Mutating a nanobody against an MCM7-like protein

The target was a metazoan protein, DNA replication licensing factor MCM7-like.

Target sequence: MGYLCPLHAVEMALLRLADVVAKEYVNEAMRLMEMSKASLTEDETETRTVNPVDAIYGIIKELAGNASSVKLSDAQQRCLTKGFTPDQFDACLGEYEDLNVWQINSNRTTIIFVQ

Starting nanobody, numbered sequentially along the chain: QVQLVESGGGSVQAGGSLRLSCAASGNTKSIKGYGWFRQAPGKEREGVAALLKYSGSEYYADSVKGRFTVSLDNAKNTVYLQMNSLKPEDTALYYCAARNSSSSRGSLREELYDYWGQGTQVTVSA

In silico complex, binder last:
């Protein structure tokens, strides 16, 4: 525990730590993938602090910026890229339409924000 | 306030095809999704296919994947079930269903559906 740890020993310790961290990262990534599969195959009680519907709303607002509308296909693509499901996307669009936050045009191509 | 009317049922020999139609009327703007269900004699009603309003995502029971296709004509508020390569075990009373719920879970679960048609009989003979 002394101040006599040479710089070479520190480098070797960092290499060993990086190897351990990499292994733990792979194991944790595998765990997270298995948990994601289980979540997709079950009805679940919400175990996260973040509501997926509200998160998708934030993504759509960010995509729109200052615009008064955004293409539904663009919004969906962005949400899918961020790891949300089509079901979660549909839930967001429907719930916020019911709240009159936006309207969906009759051809279902455009999300139109209500002022 | 939503009414669903199925049509297109009938009798067909194994290997044949049928297309079921379900016309929705009333407050159709409130509909968030459609489903097709079936009940064979002596069995529980089971989900067959579902379609989400906004994404257009399609869901199928394993027993019908590759043979059945669900689709929606938004202009006519009509959902279809194209049934190909029919088998005797597909014989059942087929129901159209619609839901107001935006829930993302269990698209083939009947408890999520708020409106139901009377059903149309499909009979597949060997």
């Amino acid at each position: 525990m002394g101040y006599l740890c040479p710089l070479h020993a520190v480098e070797m310790a960092l290499l060993r730590l990086a190897d351990v961290v990499a292994k733990e990262y792979v194991n944790e990534a595998m765990r997270l993938m298995e948990m994601s599969k289980a979540s997709l195959t079950e009805d679940e009680t919400e175990t996260r602090t973040v509501n997926p519907v509200d998160a998708i709303y934030g993504i759509i607002k960010e995509l729109a910026g200052n615009a008064s509308s955004v293409k539904l296909s663009d919004a969906q693509q962005r949400c899918l890229t961020k790891g949300f499901t089509p079901d979660q996307f549909d839930a967001c669009l429907g719930e916020y339409e019911d709240l009159n936050v936006w309207q969906i045009n009759s051809n279902r191509t455009t999300i139109i924000f209500v002022q | 306030q939503v009414q669903l009317v199925e049509s297109g049922g009938g009798s067909v020999q194994a290997g044949g095809s049928l297309r079921l139609s379900c016309a929705a009327s009333g407050n159709t703007k409130s509909i968030k999704g459609y489903g097709w269900f079936r009940q064979a004699p002596g069995k529980e009603r089971e989900g067959v296919a579902a379609l989400l309003k906004y994404s257009g995502s399609e869901y199928y029971a394993d027993s019908v994947k590759g043979r059945f296709t669900v689709s929606l004509d938004n202009a006519k508020n009509t959902v279809y079930l194209q049934m190909n390569s029919l088998k005797p075990e597909d014989t059942a009373l087929y129901y159209c269903a619609a839901r107001n719920s935006s829930s993302s879970r269990g698209s083939l679960r009947e408890e999520l559906y708020d409106y139901w048609g009377q059903g149309t009989q499909v009979t597949v003979s060997a």

All structures and outcomes described here were computed predictions, and none was tested in an experiment.

The first variant put serine in place of the binder's Tyr54, leucine in place of Ser103 and tyrosine in place of Ser107. In the predictions it looked like a far worse binder than the parent sequence, meaning the best design so far. Tyr54, in the CDR2 loop, had rested against the target's Asp90, Leu93, Gly94 and Ile104, with a hydrogen bond to Glu97 and a backbone hydrogen bond to Asp90. In CDR3, Ser103 had made no stable contact and Ser107 had only grazed the target's Asp87. The variant could not be placed reliably on the target, so its new contacts were unknown.

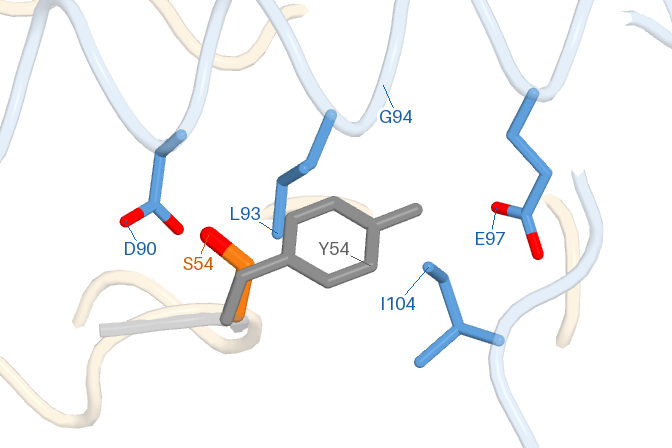
Serine (orange) in place of Tyr54 (gray), with the target's Asp90, Leu93, Gly94, Glu97 and Ile104 in blue. The close-ups each come from a single predicted structure, whose polar contacts are dashed; only those that persist from model to model count as bonds in the text.

The binder bearing leucine in place of Tyr54, threonine in place of Tyr59 and asparagine in place of Ser104 was predicted to stick far worse than the parent sequence. Tyr59 in CDR2 had hydrogen-bonded to the target's Asp87, and Ser104 in CDR3 had leaned on its Gln88. No trustworthy complex emerged. Leucine is hydrophobic but lacks tyrosine's ring and hydroxyl, which may have mattered, though any of the mutations could have contributed.

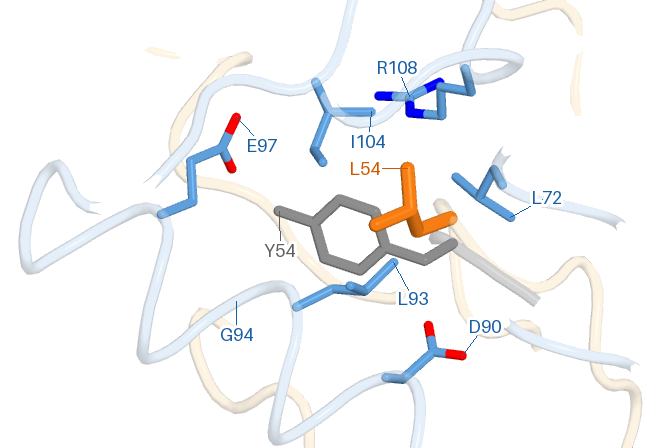
Leucine in place of Tyr54, with target residues including Asp90, Leu93, Gly94 and Glu97.

With proline in place of Ser102, binding was expected to be weaker than the parent's. This CDR3 serine had sat against the target's Ala91, and the variant's position on the target was uncertain. Proline restricts the backbone and removes an amide hydrogen, so it may have disturbed the shape of the loop.

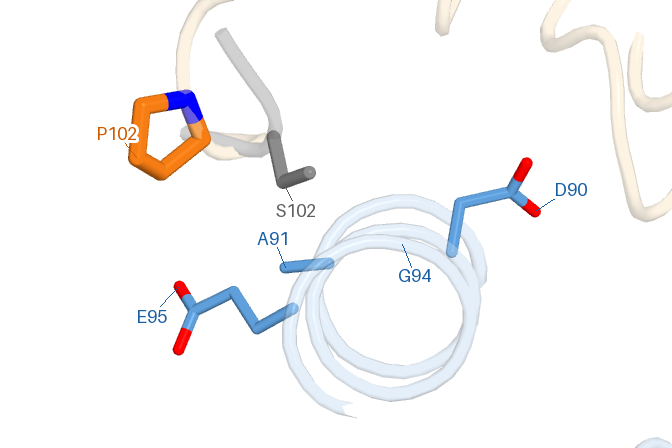
Proline in place of Ser102, with the target's Asp90, Ala91, Gly94 and Glu95.

Next came tyrosine in place of Lys32, tyrosine in place of Ser55 and phenylalanine in place of Tyr59, and predicted affinity declined. Lys32 in CDR1 had touched the target's Gly94 and formed a salt bridge with Asp98, while Ser55 in CDR2 had hydrogen-bonded to the target's Asp90. Phenylalanine also lacks the hydroxyl that Tyr59 could offer the target's Asp87. Each mutation thus altered a polar partner of an aspartate, but no dependable model showed what took over.

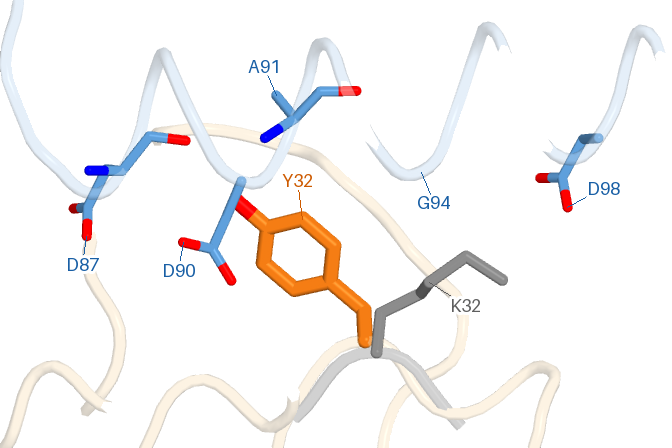
Tyrosine in place of Lys32, with target residues including Gly94 and Asp98.

Serine in place of Tyr54 together with tyrosine in place of Ser107 sent computed affinity far down, again without a credible bound structure. This was the first variant minus its leucine at position 103, so that leucine was not needed for the drop. The likelier cause was the loss of Tyr54's broad contact with the target helix around Asp90 and Leu93.

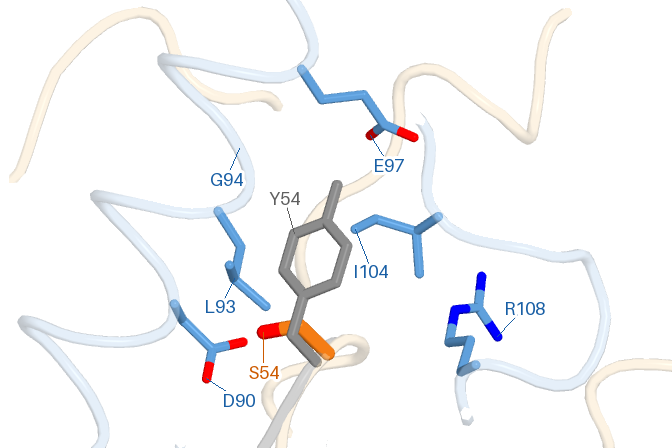
Serine in place of Tyr54, with target residues including Asp90, Leu93, Glu97 and Arg108.

A variant with tyrosine in place of Ser102, leucine in place of Ser103 and tyrosine in place of Ser107 looked like a better binder in the predictions, and it became the parent sequence. Where Ser102 had met only the target's Ala91, Tyr102 also covered Asp87 and Asp90. Leu103 made a backbone hydrogen bond to the target's Asp87, and Tyr107 pressed against that same residue. Larger side chains plausibly let CDR3 cover more of the helix, though their separate effects were unknown.

The nanobody also shifted. Its Ser55 reached the target's Phe89, its Ser57 hydrogen-bonded to Gln76, and its framework residue Leu72 made a backbone hydrogen bond to Arg108. In exchange, Lys32 let go of the target's Gly94 and Asp98, and Tyr54 lost its hydrogen bond to Glu97.

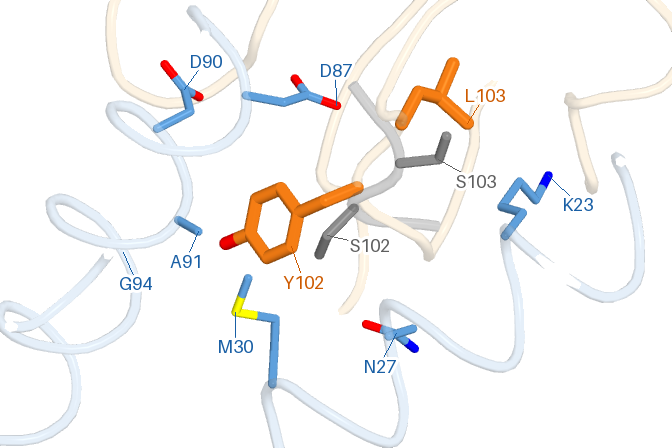
Tyrosine in place of Ser102 and leucine in place of Ser103, with target residues including Asp87, Asp90 and Ala91.

The binder bearing alanine in place of Ser57, valine in place of Ser104 and lysine in place of Tyr107 was predicted to hold the target less well than its new parent. Ala57 touched the target's Pro86 instead of bonding to Gln76, Val104 brushed Asp87 where serine had made no lasting contact, and Lys107 formed a salt bridge with Asp87. The binder moved, restoring Lys32's bridge to the target's Asp98 and Tyr54's contacts with Glu97 and Ile104. However, its Ser55 left Phe89, its Leu72 lost the bond to Arg108, and its Arg99 lost a salt bridge with Asp87. The gains apparently did not cover the losses.

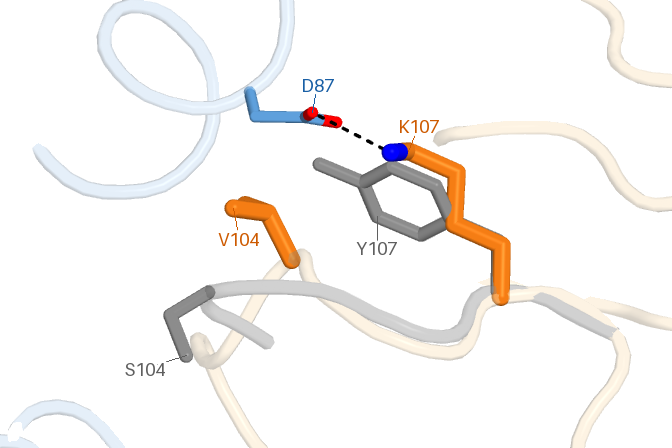
Valine in place of Ser104 and lysine in place of Tyr107, with the target's Asp87.

For serine in place of Tyr54 combined with tyrosine in place of Ser57, binding was expected to be far weaker than the parent's. The pair removed both the ring lying on the target's Asp90, Leu93 and Gly94 and the serine bonded to Gln76. With no reliable placement, the new tyrosine's own effect could not be read.

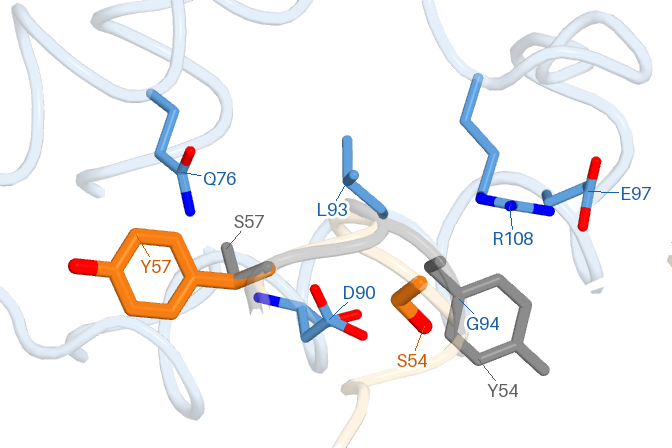
Serine in place of Tyr54 and tyrosine in place of Ser57, with target residues including Gln76, Asp90 and Leu93.

Histidine in place of Arg109 and glutamate in place of Leu112 improved predicted affinity, and both were carried forward. Neither CDR3 position touched the target consistently before or after, so the contacts did not explain the gain. The pair made the binder's charge more negative and could have influenced the loop's shape, but any link to the outcome was conjecture.

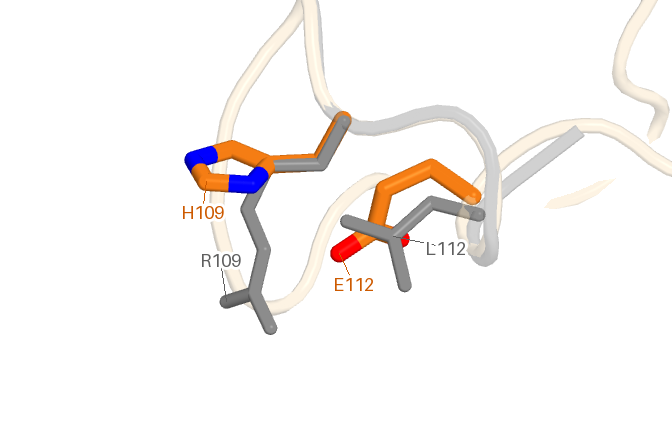
Histidine in place of Arg109 and glutamate in place of Leu112, with no target residue near enough to draw.

With methionine in place of Leu52 and leucine in place of Tyr54, computed affinity fell steeply. In the parent, Leu52 of CDR2 had nestled against the target's Pro86 and Asp90, next to Tyr54's patch. The variant found no well-defined position. Leucine had again failed to stand in for the tyrosine, although the more flexible methionine may have shared the blame.

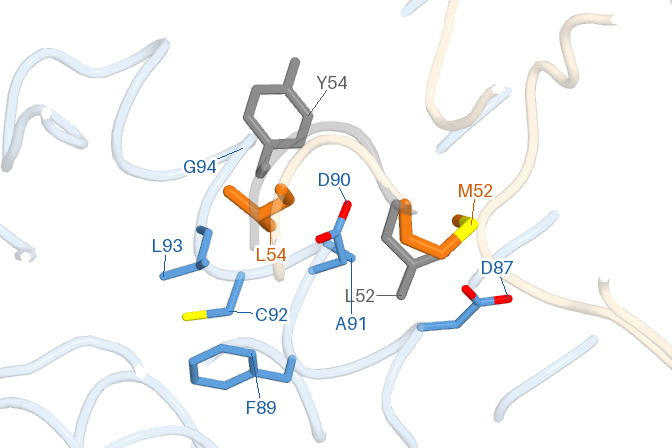
Methionine in place of Leu52 and leucine in place of Tyr54, with target residues including Asp87, Asp90 and Leu93.

The variant with arginine in place of Lys29 looked neither better nor worse in the predictions, and the parent sequence was kept. This CDR1 lysine had only skimmed the target's Asp98, and arginine made no persistent contact. Exchanging one positive side chain for another at the rim of the interface presumably changed little.

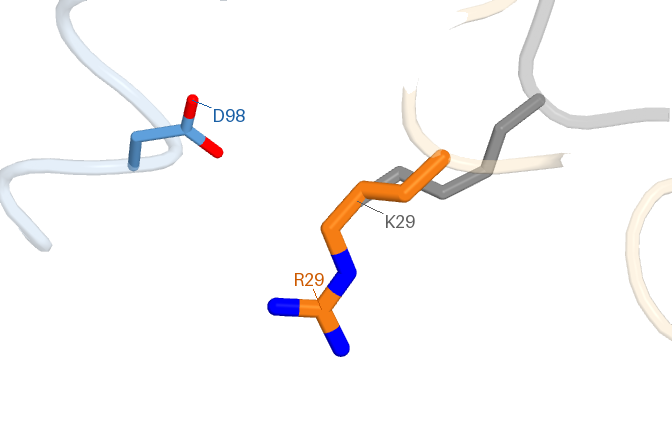
Arginine in place of Lys29, with the target's Asp98.

The binder bearing methionine in place of Asn27 and glutamine in place of Gly56 was predicted to stick far worse. Position 27 in CDR1 had no regular contact either way. Gly56 in CDR2 had lightly touched the target's Asp90 and Arg108, whereas glutamine lay against Arg108. Meanwhile the binder's Leu72 lost its backbone hydrogen bond to that arginine, and Tyr102 came off the target's Asp87. Glutamine may have crowded a tight turn suited to glycine, though it was never tested alone.

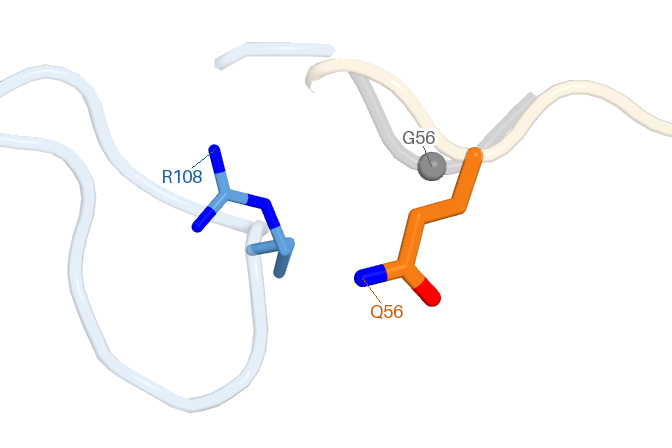
Glutamine in place of Gly56, with the target's Arg108.

With alanine in place of Tyr54 as the only mutation, binding was expected to be far weaker, and no convincing complex was found. This isolated the position: cutting the side chain back to a methyl group was enough for a large loss. Alanine can still make backbone hydrogen bonds, so the missing ingredient was probably the ring spread over the target's Asp90, Leu93 and Gly94. A glycine leaves a shallow opening on a helix surface, which a flat ring can cover well.

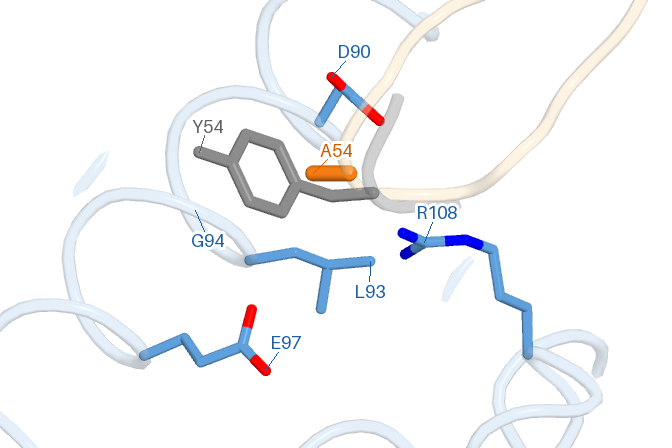
Alanine in place of Tyr54, with the target's Asp90, Leu93, Gly94, Glu97 and Arg108.

Tyrosine in place of Ser57, this time alone, brought an improvement in predicted affinity and joined the parent sequence. The position traded a hydrogen bond to the target's Gln76 for contact with Pro86. Aromatic rings often sit favorably against proline, and that may have been worth more than a bond for which water competes. The earlier loss with this mutation therefore probably came from the accompanying serine at position 54.

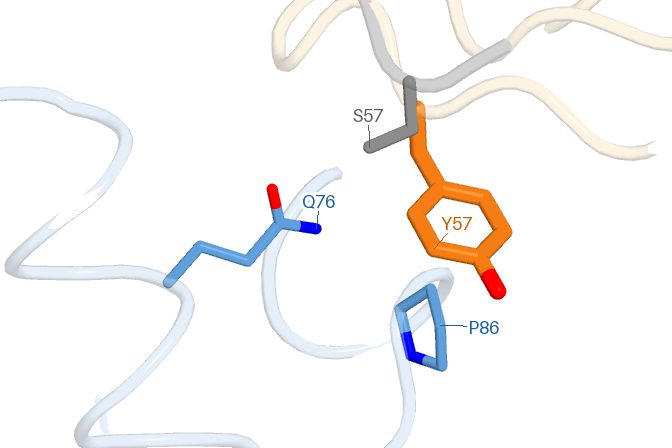
Tyrosine in place of Ser57, with the target's Gln76 and Pro86.

Serine in place of Arg99 moved computed affinity up and was also kept. The CDR3 arginine had formed a salt bridge with the target's Asp87, while serine had no stable partner there. Elsewhere, Tyr107 gained a hydrogen bond to that aspartate, Leu103 lost its backbone bond to it, and Ser55 settled against the target's Asp90. Removing the long arginine may have let its neighbors fit better, even at the cost of a charge pair.

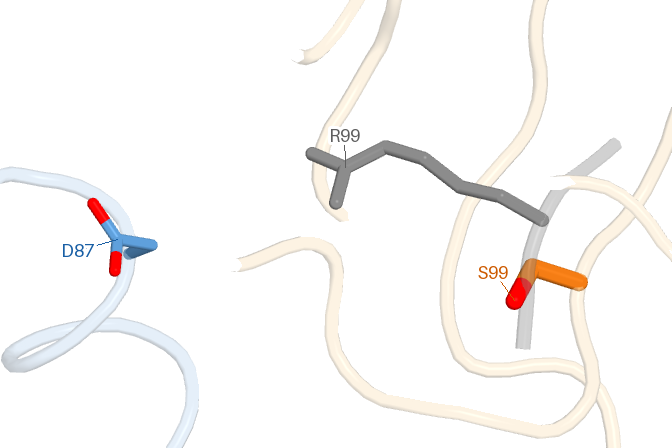
Serine in place of Arg99, with the target's Asp87.

A variant with phenylalanine in place of Leu52, serine in place of Tyr54 and asparagine in place of Asp114 was modelled as a far worse binder. Leu52 had been lying against the target's Pro86, Asp87 and Asp90, and Tyr54 against Asp90, Leu93, Gly94 and Glu97. The binder's Asp114, in CDR3, had no consistent contact. The new arrangement was unresolved, but losing the tyrosine could plausibly account for the drop.

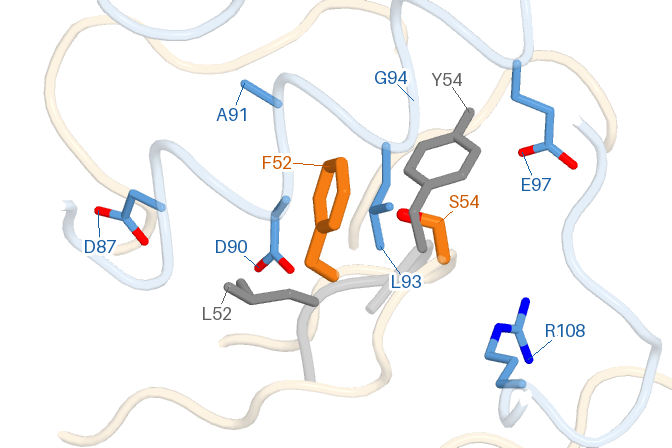
Phenylalanine in place of Leu52 and serine in place of Tyr54, with target residues including Asp87, Asp90, Leu93 and Glu97.

The binder bearing histidine in place of Tyr102 and phenylalanine in place of Leu103 was predicted to grip less well than the parent. By this stage Tyr102 lay across the target's Ala91, Gly94 and Glu95 and hydrogen-bonded to the backbone of Glu95. Histidine kept only the contact with Ala91. Position 103 merely grazed the target's Asp87 with either side chain, so histidine's shorter reach seemed the likelier cause.

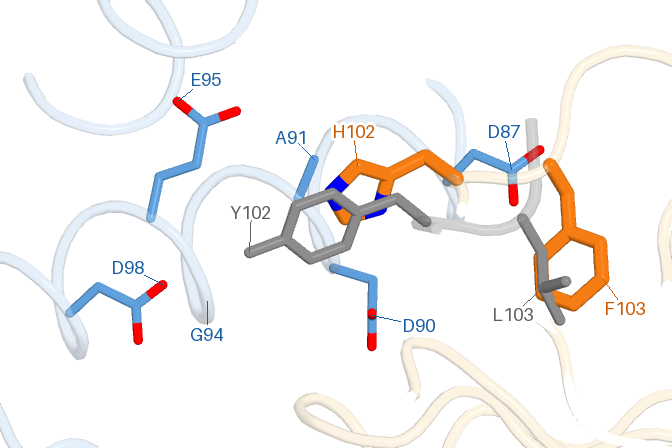
Histidine in place of Tyr102 and phenylalanine in place of Leu103, with target residues including Asp87, Ala91, Gly94 and Glu95.

With arginine in place of Ser55 and arginine in place of Tyr102, computed affinity dropped sharply. Ser55 had fitted against the target's Phe89 and Asp90, hydrogen-bonding to the latter through both backbone and side chain. The variant could not be positioned with confidence. Positive charges might seem natural for this acidic surface, but arginine was perhaps too bulky for the serine's spot, a poor substitute for Tyr102's ring, or both.

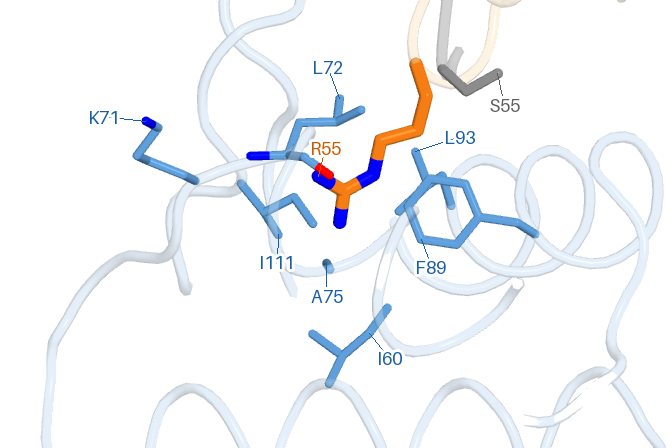
Arginine in place of Ser55, with target residues including Leu72, Ala75, Phe89 and Leu93.

The best design overall was the parent sequence reached with serine in place of Arg99, and it was predicted to bind far better than the starting nanobody. Its new residues were Tyr57, Ser99, Tyr102, Leu103, Tyr107, His109 and Glu112, and its interface was modelled with confidence.

Final sequence: QVQLVESGGGSVQAGGSLRLSCAASGNTKSIKGYGWFRQAPGKEREGVAALLKYSGYEYYADSVKGRFTVSLDNAKNTVYLQMNSLKPEDTALYYCAASNSYLSRGYLHEEEYDYWGQGTQVTVSA

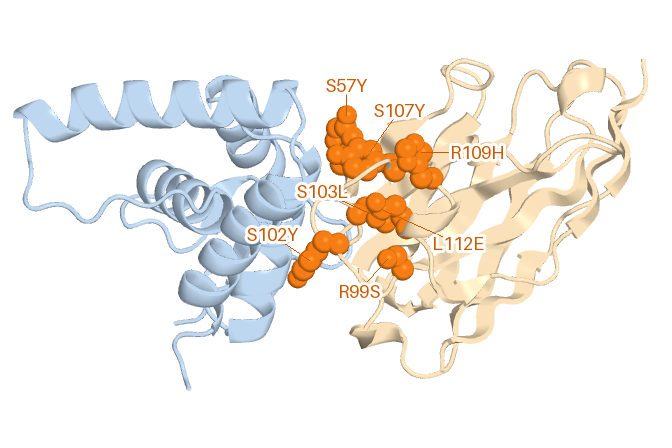
The whole final complex, with the target pale blue, the binder pale orange and the side chains that differ from the start as orange spheres.

The predictions favored a binder that covered the target's helical surface from Pro86 to Glu97 with tyrosines and met its aspartates with neutral hydrogen bond donors. In CDR2, that meant above all Tyr54, lying over the target's Asp90, Leu93, Gly94 and Glu97. Around it, the hydrophobic Leu52 rested on the target's Pro86, Asp87 and Asp90, the small, polar Ser55 bonded to Asp90, and an aromatic ring at position 57 met Pro86. In CDR3, the favored residues were a tyrosine at 102, long enough to reach the backbone of the target's Glu95, and another at 107, bonded to Asp87. Serine was preferred to arginine at 99, and the binder's framework Leu72 held the target's Arg108 through packing and a backbone hydrogen bond.

The clearest thing to avoid was replacing Tyr54, since every variant that did so was predicted to bind far worse. Proline at 102 was also disfavored. On the weaker evidence of combined mutations, so were histidine or arginine at 102 and bulky side chains at 55 or 56. Despite the target's acidic surface, the predictions gave no reward for simply adding positive charge, and they favored close-fitting rings and well-placed hydroxyls instead.